Scientist: The site on MraZ, a transcriptional regulator from Oceanobacillus iheyensis, mixes exposed leucines and phenylalanines with acidic and basic side chains. How does a helical minibinder cover the greasy part while accommodating those charges?

The target sequence is MFMGEFLHSIDTKGRIIVPSKFRDNLGSSFVVTRGLDKCLFAYPMDEWKILEEKLKQLPLTKKDARAFTRFFFSGAIECEVDKQGRINIPANLRNYAGLEKDCNVIGVSNRVEFWANDAWEDYVTESEDSFAEIAENLMDFDI

The starting binder is HHSSGSSSSEERKQRIIEMLFDRIDELMEFLKNEPDKGSPEYRIARRALIDVMEFLLEVLMAN

Computed backbone of the complex, before any changes:
């Protein structure tokens, strides 16, 4: 179980502190991959194995099911936590999520997420506005 | 007895997954064909696509 958010900096080599509150449940080695928003997902090894098994069960006859599976597997890497409590996020994943400076590291139940701080702020603002905007657009459309 | 009814919740889960991929395909086709990426319609559809994919992930991970 992961909850909370922590602000940490990523350095120019892609090293970032794993919040101490998350280290026990993530373990010394865990999987990092692309998130569905502009972020990265981090899974403990046992949670990653469950996701891996579930992705294998997707209907391979659907083009988008194959693309969804490739999205998660092709970007996935195993990260090890070093003696200073850091992981190294490779450049392709940093570029995908825009991780350059301040990062918000958040717990989301069964996973941890890495966000550029400005992307996280935009997501929160957009989520609050999006619900009201969707409801208004649907009402206008009905006329 | 070999084909038990104990898989009926798994059958519903599989049908939900297929419906979610159908929705994903519809949203991706809409986004591909929308020329104004700044429009409210584009932003709403893009958010909807991400939300459907997030829900798909939740369905996959549920027991």
């Amino acid at each position: 179980m992961f909850m909370g958010e922590f602000l940490h900096s990523i350095d120019t080599k892609g090293r970032i502190i794993v919040p101490s509150k998350f280290r026990d449940n993530l373990g010394s080695s865990f999987v990092v991959t692309r998130g569905l928003d502009k972020c990265l997902f981090a899974y403990p090894m046992d949670e990653w194995k469950i996701l891996e098994e579930k992705l294998k069960q997707l209907p391979l006859t659907k083009k988008d099911a194959r693309a969804f599976t490739r999205f998660f597997f092709s970007g996935a890497i195993e990260c090890e936590v070093d003696k200073q409590g850091r992981i190294n996020i490779p450049a392709n994943l940093r570029n995908y999520a825009g991780l350059e400076k301040d990062c918000n590291v958040i717990g989301v139940s069964n996973r941890v997420e890495f966000w550029a701080n400005d992307a996280w702020e935009d997501y929160v603002t957009e989520s609050e506005d999006s619900f009201a905007e969707i409801a208004e657009n649907l009402m206008d459309f009905d006329i | 007895h070999h084909s038990s009814g104990s898989s009926s919740s798994e059958e519903r889960k599989q049908r939900i997954i297929e419906m979610l991929f159908d929705r994903i395909d519809e949203l991706m086709e809409f986004l591909k064909n929308e020329p104004d990426k700044g429009s409210p319609e584009y932003r709403i559809a893009r958010r909807a696509l991400i939300d459907v994919m997030e829900f798909l992930l939740e369905v996959l991970m549920a027991n």

Colleague: Every structure and outcome here is computed, with no assay behind it. Each mutant is compared with the incumbent, the best design so far. Mutated residues are always the binder's, and the partners they touch are the target's.

Scientist: What about phenylalanine in place of Gln14, which grazes target Gln57 and Pro59 from the first helix?

Colleague: It is predicted to be tolerated, without real gain, so the incumbent stays. The ring finds no lasting partner.

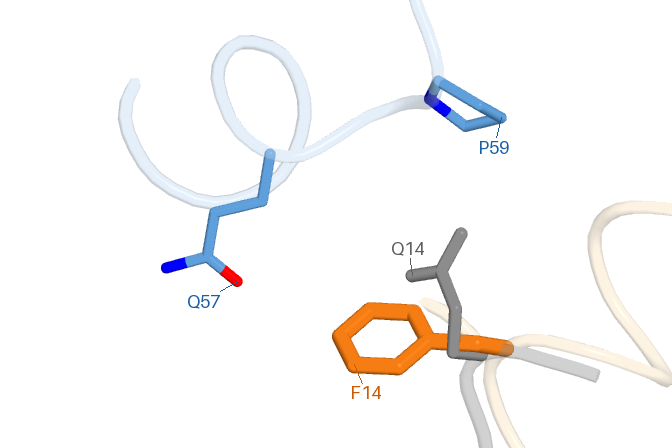
Phenylalanine in place of Gln14 near target Gln57 and Pro59, with the old side chain gray, the new one orange and the target blue. In every panel, a dashed line is a polar contact in that particular model; the text counts only contacts that most of the models share.

Scientist: Take aspartate in place of Gln14, glutamine in place of Arg47, tyrosine in place of Met53 and arginine in place of Leu60. On the second helix, Arg47 forms salt bridges with target Asp37 and Glu126, Met53 lies against Leu36 and Phe68, and Leu60 meets Lys54 and Leu58.

Colleague: Predicted binding is far weaker, with no reliable placement of the binder. Losing salt bridges and putting a positive charge beside target Lys54 are both plausible causes.

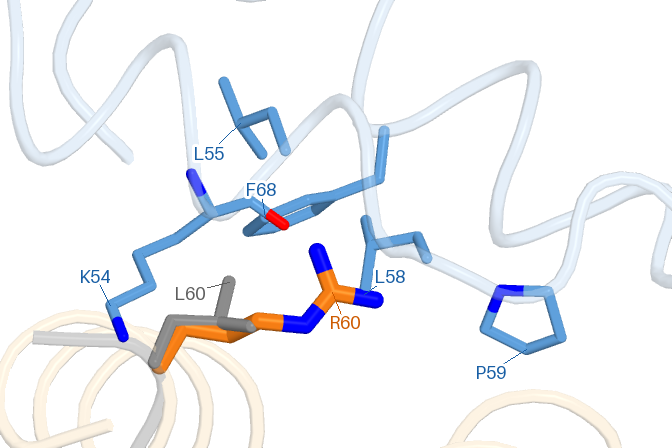
Arginine in place of Leu60, overlaid on the earlier pose near target Lys54, Leu55 and Leu58.

Scientist: And leucine in place of Phe21, glutamine in place of Met53, tyrosine in place of Glu54 and valine in place of Leu60? Phe21 covers target Leu58, Asp64, Ala65 and Phe68. Glu54 touches Leu36 and pairs with Arg111, but sits near acidic Asp37 and Glu113.

Colleague: This mutant comes out far behind in the prediction. Its pose is too uncertain to read, so no single mutation can be blamed.

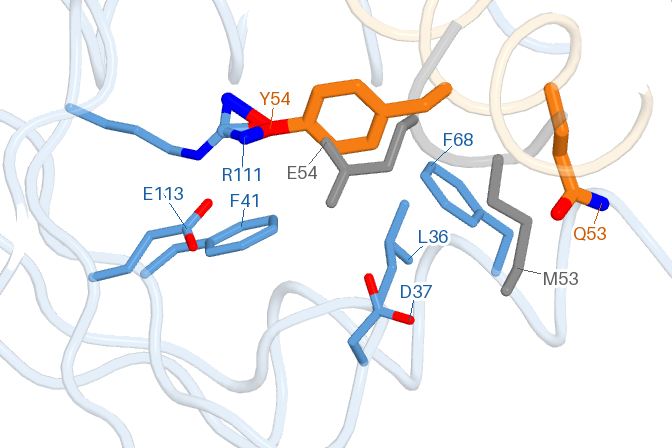
Tyrosine in place of Glu54 and glutamine in place of Met53, with target Leu36, Asp37, Phe68 and Arg111.

Scientist: Consider valine in place of Ile24, threonine in place of Glu54, and alanine in place of both Leu57 and Leu60. Ile24 rests on target Asp64, and Leu57 on Leu36, Phe41 and Phe72.

Colleague: Predicted affinity decreases sharply, and no convincing complex forms. Every replacement is smaller, which may leave the hydrophobic surface poorly filled.

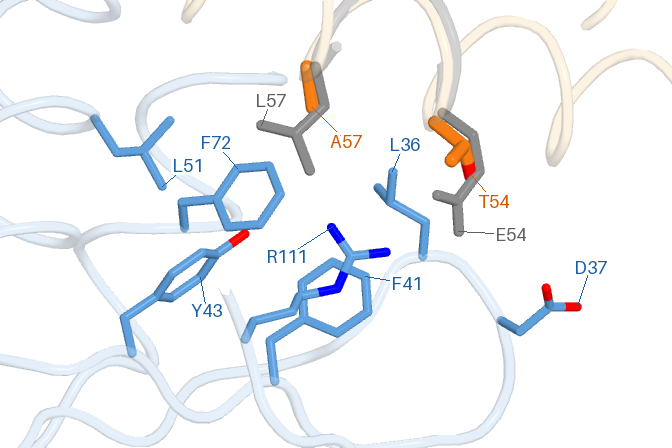
Alanine in place of Leu57 and threonine in place of Glu54, overlaid on the earlier pose near target Leu36, Phe41 and Phe72.

Scientist: What of glutamate in place of Ile24, glycine in place of Leu57, valine in place of Leu60 and tryptophan in place of Met61? That methionine contacts target Ile50 and Leu51.

Colleague: The set is predicted to be severely damaging, again without a dependable pose. Glycine removes a nonpolar side chain and tends to loosen helices, while Glu24 might repel target Asp64.

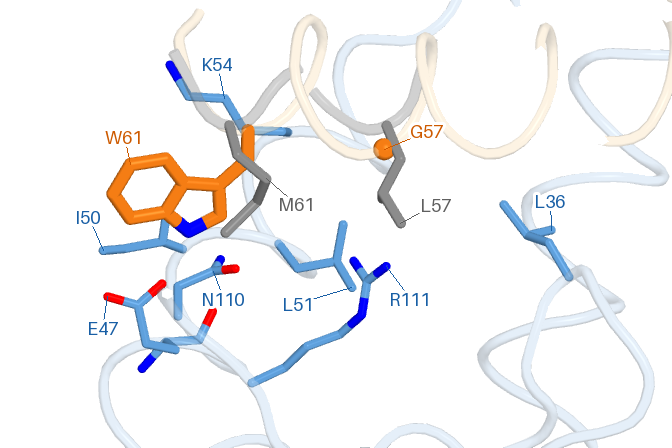
Glycine in place of Leu57 and tryptophan in place of Met61, overlaid on the earlier pose near target Leu36, Ile50 and Leu51.

Scientist: How about just leucine in place of Met53, over target Leu36 and Phe68?

Colleague: Predicted binding is essentially unchanged, and the starting design remains the incumbent. Leucine keeps those partners, as suits a similarly sized nonpolar residue, and binder Phe21 also reaches target Lys62.

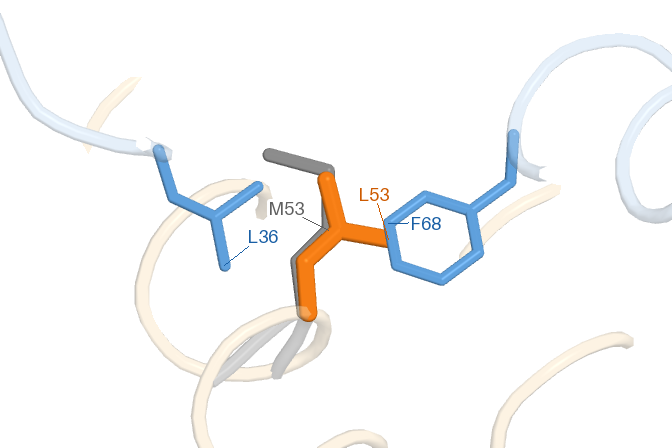
Leucine in place of Met53 beside target Leu36 and Phe68.

Scientist: And tyrosine in place of Glu54 alone, where the glutamate pairs with target Arg111 near Asp37 and Glu113?

Colleague: That is predicted to strengthen binding, and becomes the incumbent. Tyr54 lies against target Leu36, Asp37 and Phe41 and hydrogen-bonds to Asp37, although binder Ile50 loses touch with that aspartate. Added packing and relief of acid-to-acid repulsion probably outweigh the lost salt bridge. The earlier failure containing this tyrosine therefore seems to depend on its companions.

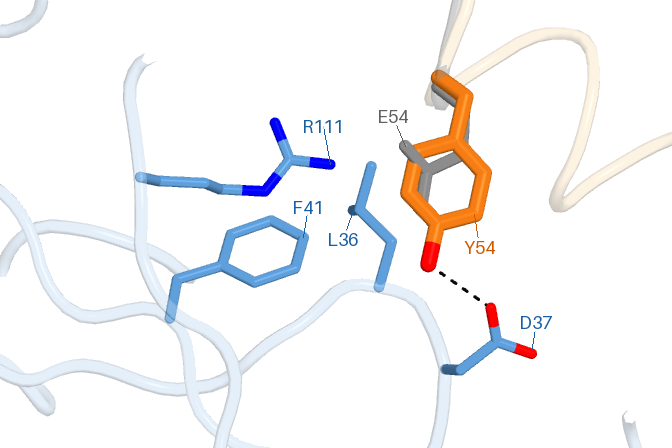
Tyrosine in place of Glu54 among target Leu36, Asp37, Phe41 and Arg111.

Scientist: Now serine in place of Asp25, which faces target Asp64, and isoleucine in place of Leu60, against Lys54 and Leu58?

Colleague: Predicted affinity increases, so both are carried forward. Ser25 hydrogen-bonds to Asp64, and Ile60 keeps the leucine's partners. Binder Phe21 also gains target Pro59, and Met61 gains Glu47. Removing another like-charge pairing is a reasonable explanation, but neither mutation is isolated.

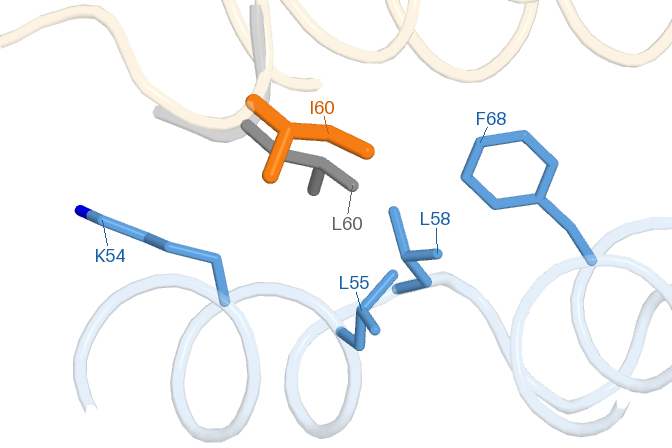
Isoleucine in place of Leu60 near target Lys54, Leu55, Leu58 and Phe68.

Scientist: Suppose we have leucine in place of Phe21, serine in place of Tyr54, isoleucine in place of Leu56 and valine in place of Leu57. Phe21 and Leu56 both touch target Phe68, Tyr54 bonds to Asp37, and Leu57 now only brushes the patch around Phe41 and Phe72.

Colleague: They are predicted to weaken binding greatly, leaving the binder's position unresolved. Serine cannot reproduce tyrosine's reach or packing, and the beta-branched replacements may suit the helix less well.

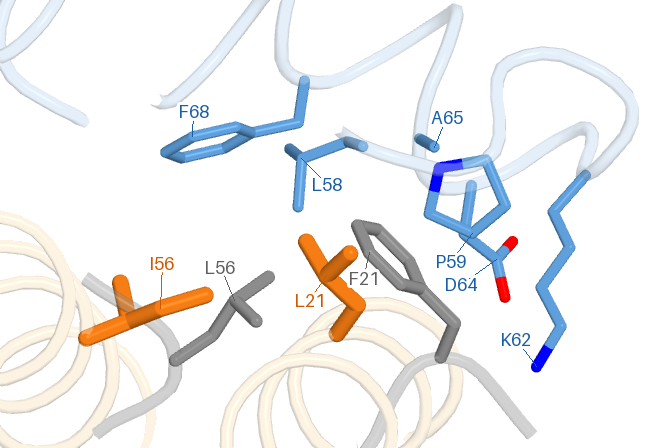
Leucine in place of Phe21 and isoleucine in place of Leu56, with target Leu58, Pro59 and Phe68.

Scientist: What about leucine in place of Phe21, asparagine in place of Met28, alanine in place of Lys32 and glutamine in place of Met53? Phe21 spans target Leu58 to Phe68, Met28 skims Asp64, Lys32 has no regular partner, and Met53 covers Leu36 and Phe68.

Colleague: The combination is predicted to be advantageous and is the new incumbent. Asn28 hydrogen-bonds to Asp64, Gln53 keeps the methionine's partners, and Ala32 stays clear. Leu21 gives up Leu58 and Phe68, lying on Pro59, Lys62, Asp64 and Ala65. Binder Ile60 gains target Leu55, while Ile17 loses Pro59. The hydrogen bond may help, though the credit cannot be divided. Leu21 and Gln53 both appear in earlier failures, so context evidently matters.

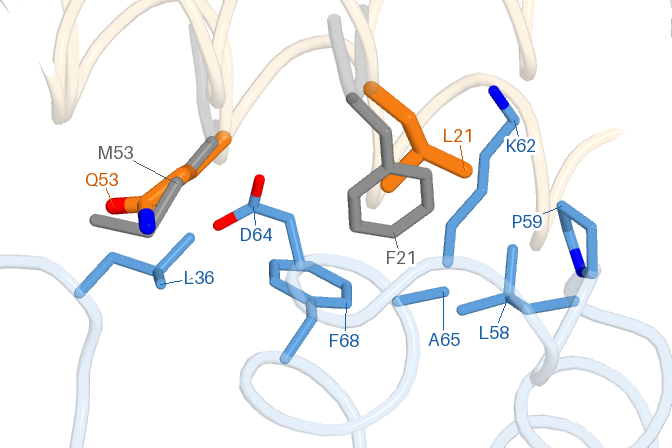
Leucine in place of Phe21 and glutamine in place of Met53, with target Leu36, Pro59, Lys62, Asp64 and Phe68.

Scientist: And asparagine in place of His2 with glycine in place of Ser4, in the loop at the binder's N-terminus? Neither original holds onto the target.

Colleague: Predicted affinity stays level, and the incumbent stands. The replacements make no steady contact either.

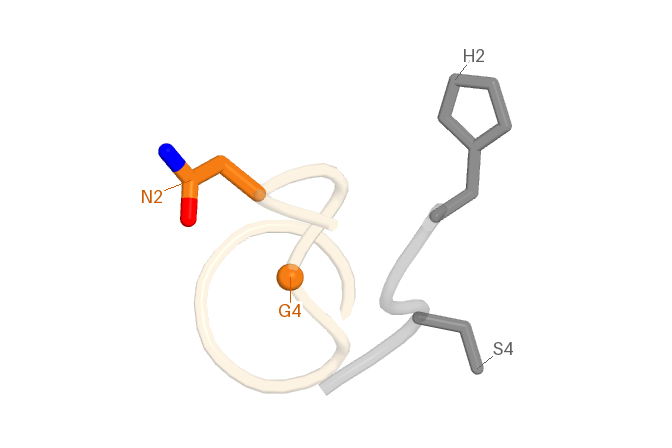
Asparagine in place of His2 and glycine in place of Ser4, with the old binder overlaid on the new pose and no target residue nearby.

Scientist: Pair glycine in place of Ser4 with alanine in place of Ser9, a first-helix residue also clear of the target.

Colleague: The pair is predicted to be neutral and is not kept. Both positions remain off the interface.

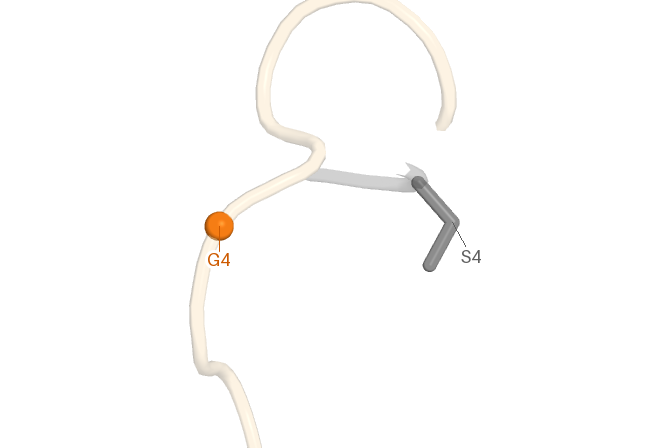
Glycine in place of Ser4, with the old binder overlaid on the new pose and no target residue nearby.

Scientist: What about alanine in place of both Ser9 and Phe55? That second-helix ring has no consistent target partner.

Colleague: This comes out about even in the prediction, so the incumbent holds. Neither alanine engages the target.

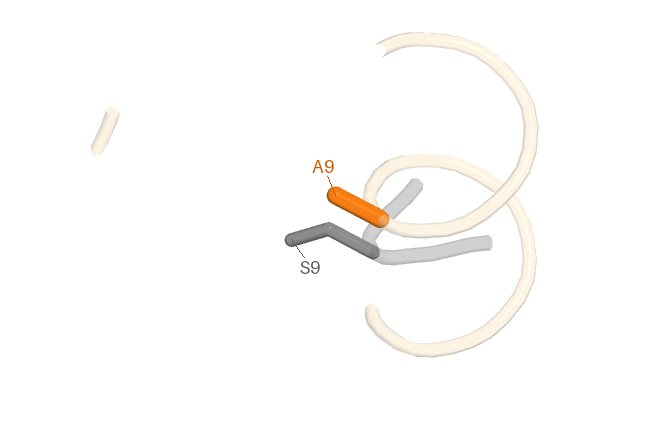
Alanine in place of Ser9, with no target residue close enough to show.

Scientist: Take aspartate in place of Glu18, phenylalanine in place of Leu21, glutamate in place of Tyr54 and leucine in place of Ile60. Glu18 brushes target Pro59 and Lys62, which Leu21 also contacts. Tyr54 bonds to Asp37, and Ile60 meets Lys54 and Leu55.

Colleague: Predicted binding is weaker. Asp18 touches Lys62, Phe21 recovers Leu58 and Phe68, and Leu60 exchanges Leu55 for Leu58. Binder Leu57 gains target Phe41, while Met61 loses Glu47. Glu54 regains Arg111 but again sits near Asp37 and Glu113. It is the likeliest liability, given the earlier single mutation there.

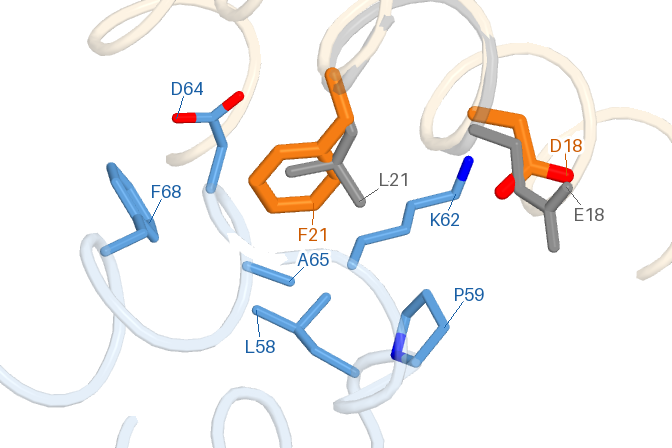
Phenylalanine in place of Leu21 and aspartate in place of Glu18, with target Leu58, Lys62 and Phe68.

Scientist: And isoleucine in place of Asp22, glutamine in place of Ser25, valine in place of Ile44 and aspartate in place of Leu57? Asp22 pairs with target Lys62, Ser25 now only grazes Asp64, Ile44 rests on Asn137, and Leu57 lightly touches the aromatic patch.

Colleague: Predicted affinity decreases steeply, and no trustworthy pose emerges. Burying a carboxylate among nonpolar residues would be costly, as might losing the Lys62 salt bridge.

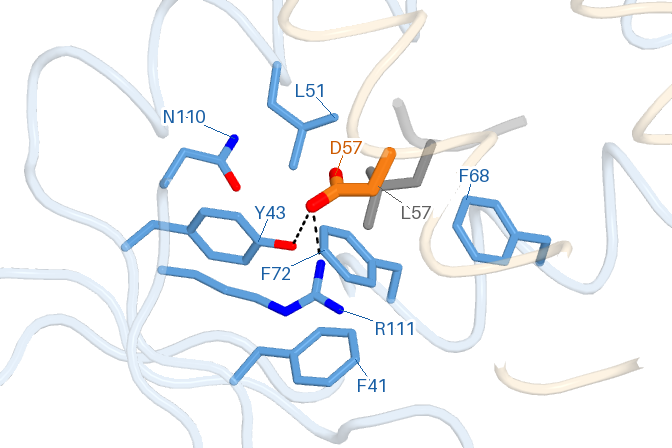
Aspartate in place of Leu57 near target Phe41, Tyr43, Phe68 and Phe72.

Scientist: What about alanine in place of Phe55 by itself, where the ring lacks a steady partner?

Colleague: It is predicted to be tolerated, with no gain to keep. Alanine also stays off the target, so the ring appears dispensable for the interface.

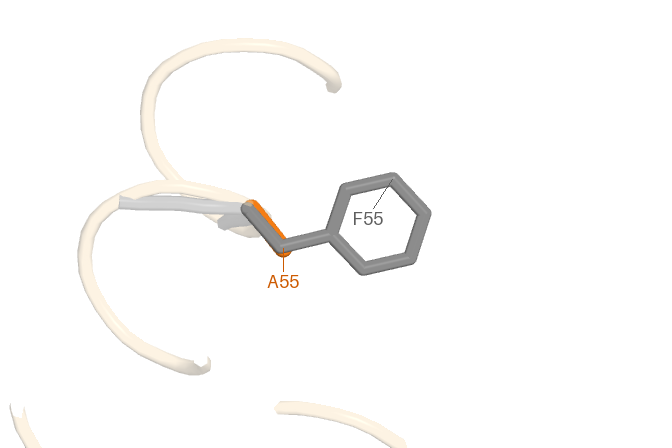
Alanine in place of Phe55, with no target residue close enough to show.

Scientist: Which design is best overall?

Colleague: The incumbent carrying Leu21, Ser25, Asn28, Ala32, Gln53, Tyr54 and Ile60. Its predicted binding is far stronger than the starting design's, and the interface is confidently modelled.

Its sequence is HHSSGSSSSEERKQRIIEMLLDRISELNEFLANEPDKGSPEYRIARRALIDVQYFLLEVIMAN

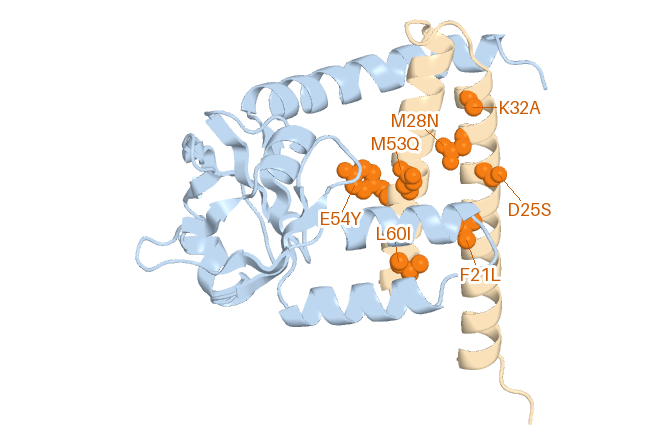
The final complex, with the target pale blue, the binder pale orange and side chains that differ from the start as orange spheres.

Scientist: So what does this target want from a binder?

Colleague: The predictions most clearly favor tyrosine at binder position 54, packing on target Leu36 and Phe41 and hydrogen-bonding to Asp37. With less isolated evidence, they favor neutral polar residues at 25 and 28, near target Asp64. The best design also keeps salt bridges from binder Asp22, Arg43 and Arg47 to target Lys62, Glu133 and Asp37, respectively.

Nonpolar side chains at binder positions 21, 24, 50, 56, 57, 60 and 61 cover the site, while 53 accepts methionine, leucine or, in a suitable context, glutamine. The predictions argue against acids facing target Asp37 or Asp64, and against small or charged residues at binder positions 57 and 60, though those last changes only appear alongside other mutations.